The target is the NERD domain-containing protein from Varibaculum cambriense.

Target sequence: MSIYGKGGASASKGGSWAKNEAVAKIGAAGERKVAKALEPYFSSPTSAALFHDLAVPGRRANIDHLIVSGRKVLLLDTKVWKAGFYFTFFSCTFRWGRGKNGPRLERLKHADKKTYQMLTYDLKKFLEPVGAKILTPAVIVLGKGGKAKVGLYRPKGAKAYNLDGFLAKKISRMNLIPPEPAILSTINRLFEF

Starting minibinder sequence: GERMTKDVYDPNKIDPDNYDRDTFFFPLAIIADFAAKGYDVLVIEVKKDKNGKYYARVTYEPQ

Structure prediction before any mutation:
């Protein structure tokens, strides 16, 4: 078995007011879309391992997806963003696109947080002792109402992709081999999924 | 820091129906200009005045 957990499961468990519930449903649907696109690459019992929706010890947020191929560990995060052009300029991330009343630029302060640097630190702490090599995380951005162009988006400690680009340029070029048993065992022991 | 607004008027660069690569360059110029003056841009809205001329309403805050 090479696929573990279920995409979007944690979002369906949360209770919240109506606005937070709608946002959670969109996020869960996005995670399921990415999971469905990834899973064919992990269907063989001799493939790499794919994990969905991992709870990180000591953190409130989950890791959307984790790929373990041999000793290599790749964290994937899914974002569902409005259609538009996303870019990082002067270390600040912006969206340029259509707003309610015409063209609009808006600062995305949450896109500039050190989230991926912090999660990378956690993965190294838990998994490097058993021989893991933690790769640069990938942020997969799905468009809502059209394309979310991310070619100039530069998240801290991660690389941004659209889904089709990630599949073509990263996952298809990865040598997907069975996870090292010690790494798989450690993940099963320390993470919930 | 309080959010502030300023209307930036440049009829030669603002076209809401044509926001491709050249239109994109206009927001970068605004962001850079405000940054040089010690301000962070939060929002730029392209708007039309009563006379039909386009302008940019910039929402910003001190760095």
């Amino acid at each position: 078995m090479s696929i573990y957990g279920k995409g979007g499961a944690s979002a369906s468990k949360g209770g919240s007011w109506a606005k937070n519930e709608a946002v959670a449903k969109i996020g869960a649907a996005g995670e399921r879309k990415v999971a469905k696109a990834l899973e064919p690459y992990f269907s063989s019992p001799t493939s790499a391992a794919l994990f969905h929706d991992l709870a990180v010890p000591g953190r409130r947020a989950n890791i959307d997806h984790l790929i373990v191929s041999g000793r290599k560990v790749l964290l994937l995060d899914t974002k569902v963003w409005k259609a538009g052009f996303y870019f990082t300029f002067f270390s600040c991330t912006f969206r340029w696109g259509r707003g309610k009343n015409g063209p609009r630029l808006e600062r995305l302060k949450h896109a500039d947080k050190k989230t991926y640097q912090m999660l990378t630190y956690d993965l190294k702490k838990f998994l490097e002792p058993v021989g893991a090599k933690i790769l640069t995380p990938a942020v997969i951005v799905l468009g809502k109402g059209g394309k979310a162009k991310v070619g100039l988006y530069r998240p801290k400690g991660a690389k941004a992709y659209n889904l089709d680009g990630f599949l073509a340029k990263k996952i298809s070029r990865m040598n997907l081999i069975p996870p090292e048993p010690a790494i798989l065992s450690t993940i099963n022991r320390l993470f919930e999924f | 820091g309080e959010r502030m607004t300023k209307d930036v008027y440049d009829p030669n660069k603002i076209d809401p129906d044509n926001y491709d690569r050249d239109t994109f360059f206009f927001p970068l110029a605004i962001i850079a200009d405000f940054a040089a003056k010690g301000y962070d841009v939060l929002v730029i809205e392209v708007k039309k005045d009563k006379n039909g001329k386009y302008y940019a309403r910039v929402t910003y805050e001190p760095q």

All structures and binding effects here are model predictions, and none is an experimental finding.

## Position 50

Would the binder replacement K50E make predicted binding weaker or stronger? Probably neither; the two are roughly equal. This loop position makes no lasting contact with the target with either charge. The starting sequence remains the working design.

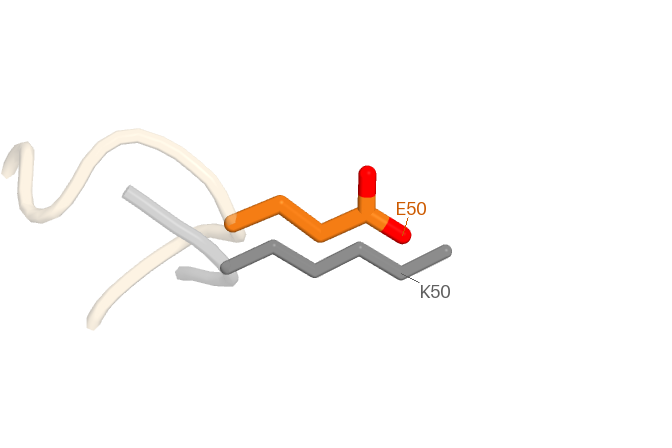
K50E, with no target residue near enough to draw; close-ups show old side chains in gray, new ones in orange and target residues in blue. Dashes in these pictures mark polar contacts in a single prediction; some don't hold up in repeat predictions, and the text doesn't count them.

## Positions 16, 32 and 46

Are P16M, A32P and V46Y together bad news for predicted binding? Yes, and they are dropped. M16 and P32 keep their respective contacts with target P103 and F90, and Y46 adds target W96. However, binder Y19, I31 and A35 lose target G97, F87 and F90, respectively. Proline may distort the binder's helix, but the blame cannot be assigned to one replacement.

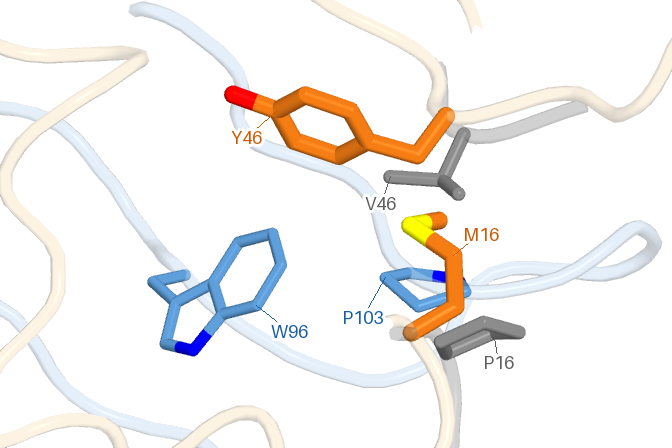
V46Y and P16M with target W96 and P103.

## Positions 23, 42 and 45

True or false: T23Y, L42E and E45G would boost predicted affinity. False; it falls sharply, and the design is discarded. In the working design, T23 grazes target W96, L42 forms a backbone hydrogen bond with target R107, and E45 forms a salt bridge with target R104. The variant cannot be placed reliably on the target. Glycine removes the bridging charge and favors strands poorly, though any of the replacements could contribute.

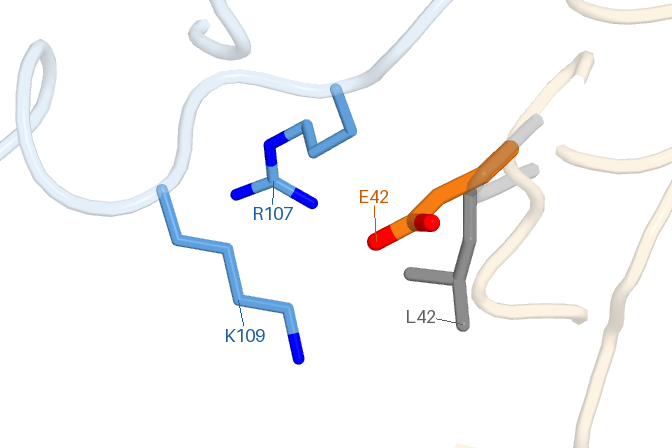
L42E, overlaid on the earlier design's pose, with target R107 and K109.

## Positions 24, 35 and 46

Would F24V, A35L and V46L together weaken or strengthen predicted binding? Probably neither, so the working design stands. F24 lies against target F85, F87 and W96, whereas valine only brushes W96, and binder I31 also loses target F87. Meanwhile, L35 keeps target F90 and L46 gains target W96. Gains may offset losses.

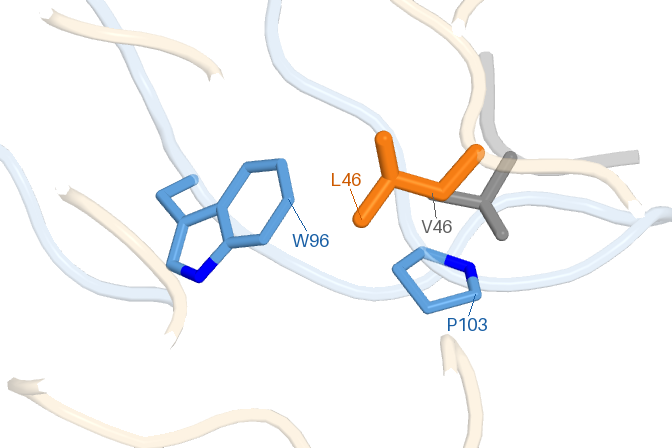
V46L with target W96 and P103.

## Position 41

Is V41D bad news for predicted binding? Yes, very bad, and valine stays. V41, in the binder's second strand, only skims target F94, L105 and R107, yet the aspartate variant has no dependable modelled position. A charge in these largely oily surroundings may upset the fold or the interface.

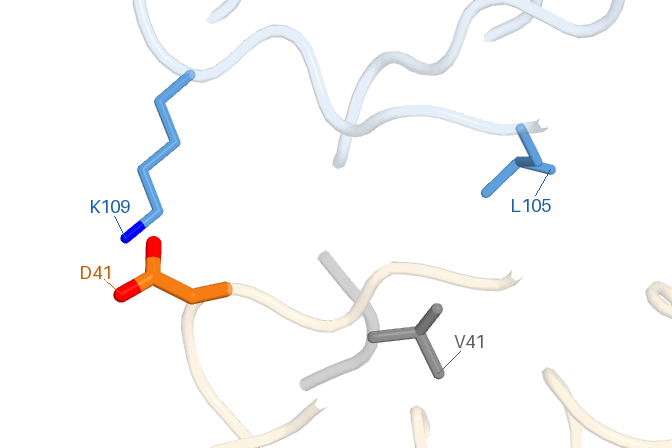
V41D, overlaid on the earlier design's pose, with target L105 and K109.

## Position 56

True or false: A56G would raise predicted affinity. True, it goes up, and this becomes the working design. Neither residue at this third-strand position makes lasting contact with the target, so the contacts do not explain the gain.

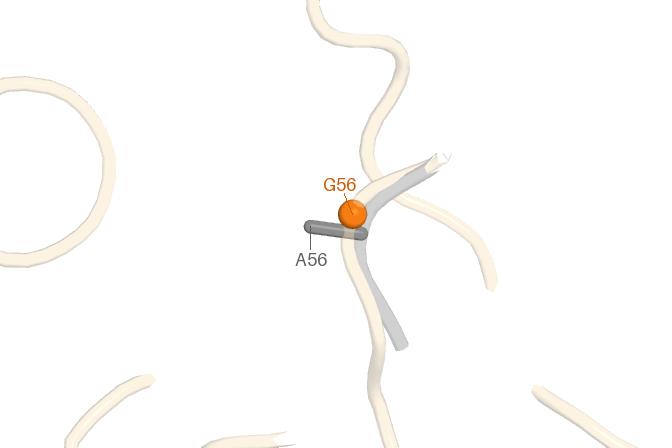
A56G, with no target residue near enough to draw.

## Position 19

Would Y19F bind more weakly or more strongly in the model? About equally, so tyrosine stays. In the working design, this helix residue rests against target W96, while phenylalanine also reaches target G97 and P103. The hydroxyl seems dispensable, and the added contacts bring no clear benefit.

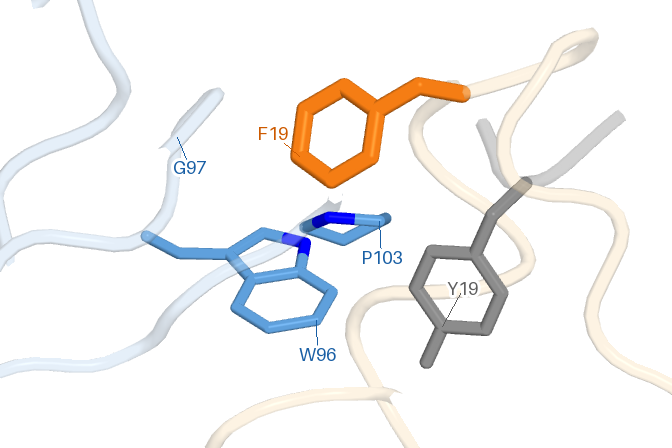
Y19F with target W96, G97 and P103.

## Position 24

Is F24N bad news for computed binding? Yes, and it is not kept. From the binder's helix, F24 nestles against target F85, F87 and W96, and asparagine loses all of these. A small polar side chain is probably a poor match for this aromatic patch.

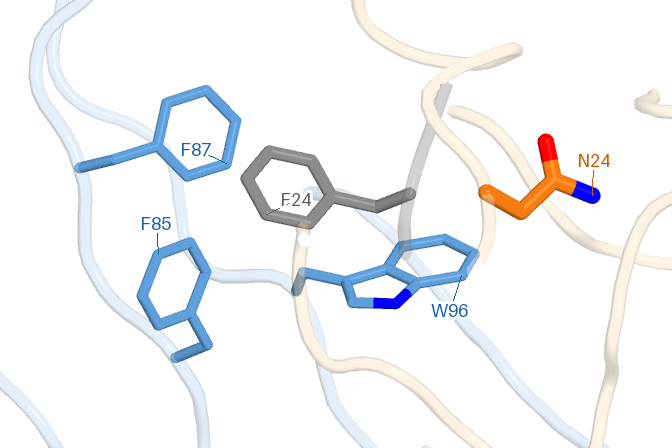
F24N with target F85, F87 and W96.

## Position 22

True or false: D22R would improve expected affinity. False; it stays level, and aspartate remains. Neither side chain at this helix position holds a contact with the target, which may be why the charge reversal matters little.

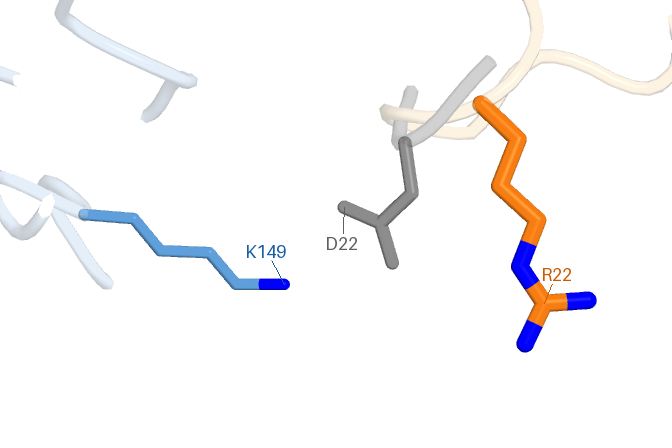
D22R with target K149.

## Position 43

Would V43T weaken or strengthen predicted binding? Probably neither, and valine stays. Threonine keeps valine's contact with target R104 and adds target E106, while binder P16 loses target P103. Both side chains are branched and suit a strand, and the charged neighbors plausibly accommodate a hydroxyl.

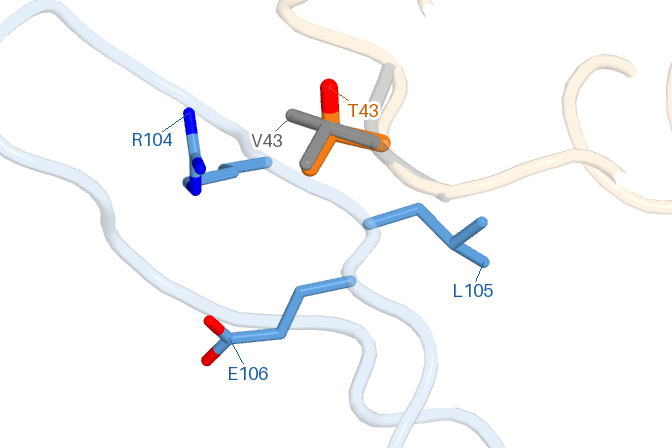
V43T with target R104, L105 and E106.

## Positions 27, 44 and 61

Are P27A, I44Y and E61Q together bad news for predicted binding? No, they are good news, and all join A56G in the working design.

Much of the local contact actually thins. A27 only grazes target W96 and L105, which proline rested against. Y44 keeps the backbone hydrogen bond to target L105 but loses isoleucine's side-chain packing, and Q61 gives up the salt bridge to target K109. Binder P16, I31 and A35 lose target P103, F87 and F90, respectively.

In exchange, binder D40 gains a salt bridge with target R107, and binder Y19 meets target P103. Alanine may suit the helix better than proline, but this design cannot separate the effects.

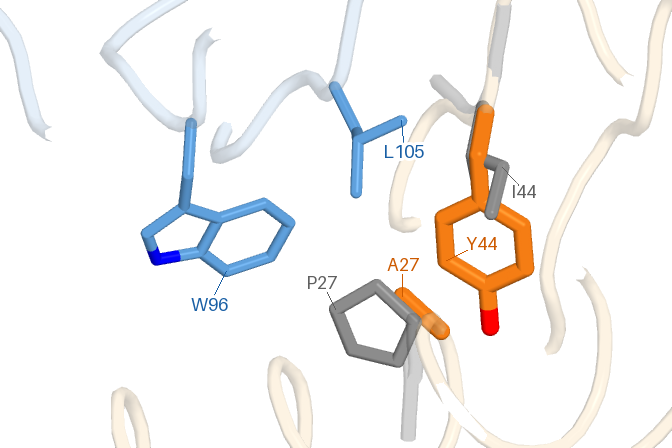
I44Y and P27A with target W96 and L105.

## Position 42

True or false: L42Q would boost predicted affinity. False; it drops steeply, so leucine stays. The backbone hydrogen bond to target R107 survives, leaving the loss unexplained by contacts. Leucine's nonpolar side chain may support the binder's own structure, which would also fit the poor result of the design containing L42E.

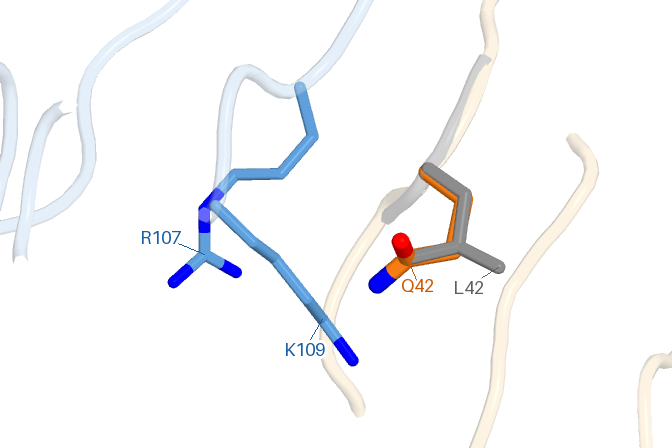
L42Q with target R107 and K109.

## Position 24 again

Would F24Y be predicted to bind more weakly or more strongly? Much more weakly, and it is set aside. Tyrosine still meets target F85, F87 and W96. Binder A35 regains target F90, and binder Y44 gains target W96 as binder V46 loses it. These shifts hardly account for so large a drop.

The hydroxyl may be costly to bury. That fits the series here, in which polar asparagine also hurts while nonpolar valine is tolerated, albeit alongside other replacements.

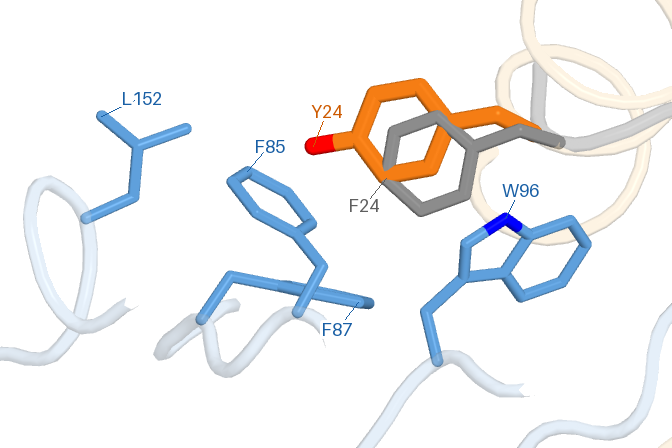
F24Y with target F85, F87, W96 and L152.

## Position 45

Is E45K bad news for modelled binding? Yes, severely so, and glutamate stays. Lysine still touches target R104, but the salt bridge gives way to neighboring positive charges. Lost attraction and added repulsion probably explain the fall, consistent with the poor showing of the design containing E45G.

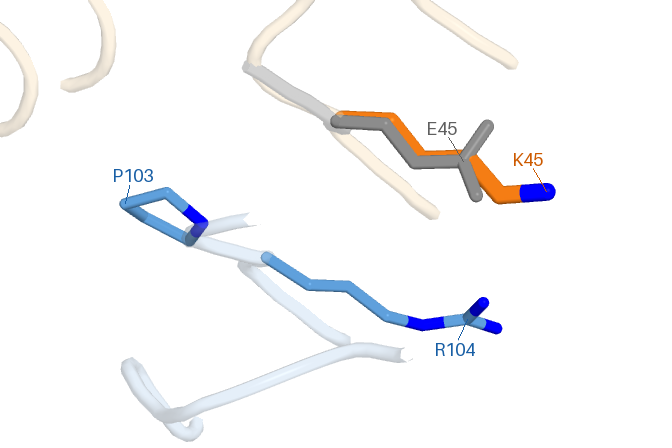
E45K with target P103 and R104.

## Position 46

True or false: V46Y alone would increase predicted affinity. False; it holds level, and valine remains. Valine touches target W96 and P103 and forms a backbone hydrogen bond with P103. Tyrosine still touches P103, but trades W96 for target N101 and shifts the hydrogen bond there. Binder P16, Y19 and A27 pick up target N101, R98 and W96, respectively. This end of the strand seems able to accommodate a larger residue without profiting from it.

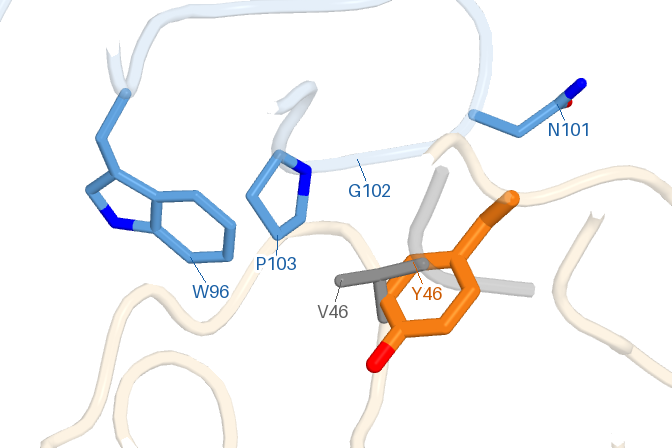
V46Y with target W96, N101, G102 and P103.

## Position 44

Would Y44I weaken or strengthen predicted binding? Strengthen it, most likely, and this becomes the working design. Restoring isoleucine keeps the backbone hydrogen bond to target L105 and recovers side-chain packing against it. Binder T23 also gains target P103, and binder A27 gains target W96. A branched aliphatic residue seems to fit L105 better than a large ring. The earlier combined gain therefore probably comes from P27A, E61Q or both.

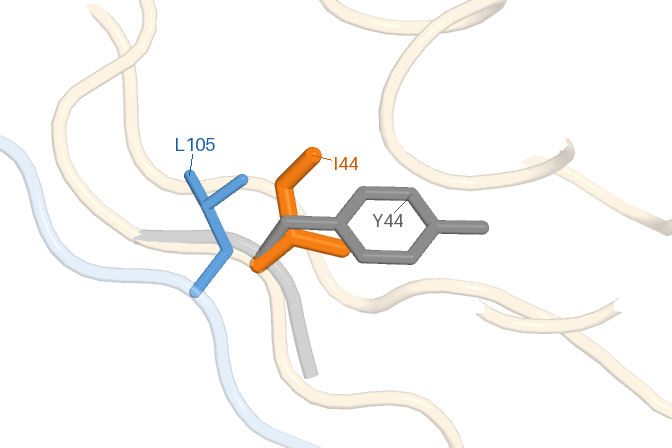
Y44I with target L105.

## Positions 19, 20 and 56

Are Y19F, D20V and G56L together bad news for predicted binding? Yes, and they are dropped. F19 keeps target P103, V20 newly reaches it, and L56 stays clear of the target. Binder V46 gains target N101 and G102, but both it and binder A27 lose target W96. Since Y19F alone is neutral in an earlier design, suspicion falls on D20V or G56L, without settling on either.

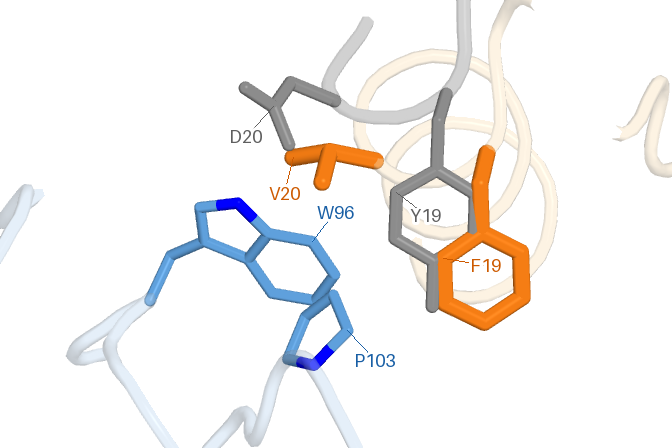
Y19F and D20V with target W96 and P103.

## What the predictions favor

The best design carries P27A, A56G and E61Q. It is predicted to bind far better than the starting sequence, with a confidently modelled interface.

Final sequence: GERMTKDVYDPNKIDPDNYDRDTFFFALAIIADFAAKGYDVLVIEVKKDKNGKYYGRVTYQPQ

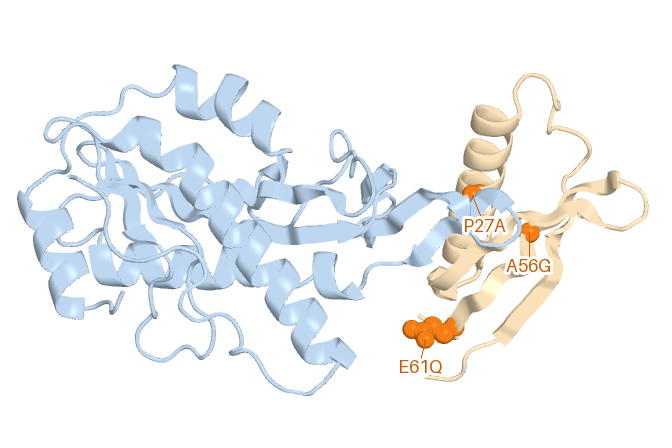
The final complex, with the target in pale blue, the binder in pale orange and side chains that differ from the start as orange spheres.

The predictions favor a largely nonpolar helix face against the target's aromatic strands. Binder F24 covers target F85, F87 and W96, while binder L28, I31, A32 and A35 extend the cover across target F87, F89, F90, F94 and L105. Binder Y19, T23 and A27 attend to target P103 and W96.

Alongside, binder positions 42, 44 and 46 form backbone hydrogen bonds with target R107, L105 and P103. The model favors leucine at 42 and isoleucine at 44, and tolerates larger residues at 46. Acidic binder residues D40 and E45 pair with target R107 and R104, whereas the salt bridge to target K109 appears dispensable. Glycine is favored at binder position 56, for reasons the contacts do not reveal.

In the binder, the predictions argue against polar groups at 24 and 42, even a tyrosine hydroxyl at 24, and against a negative charge at 41 or a positive one at 45.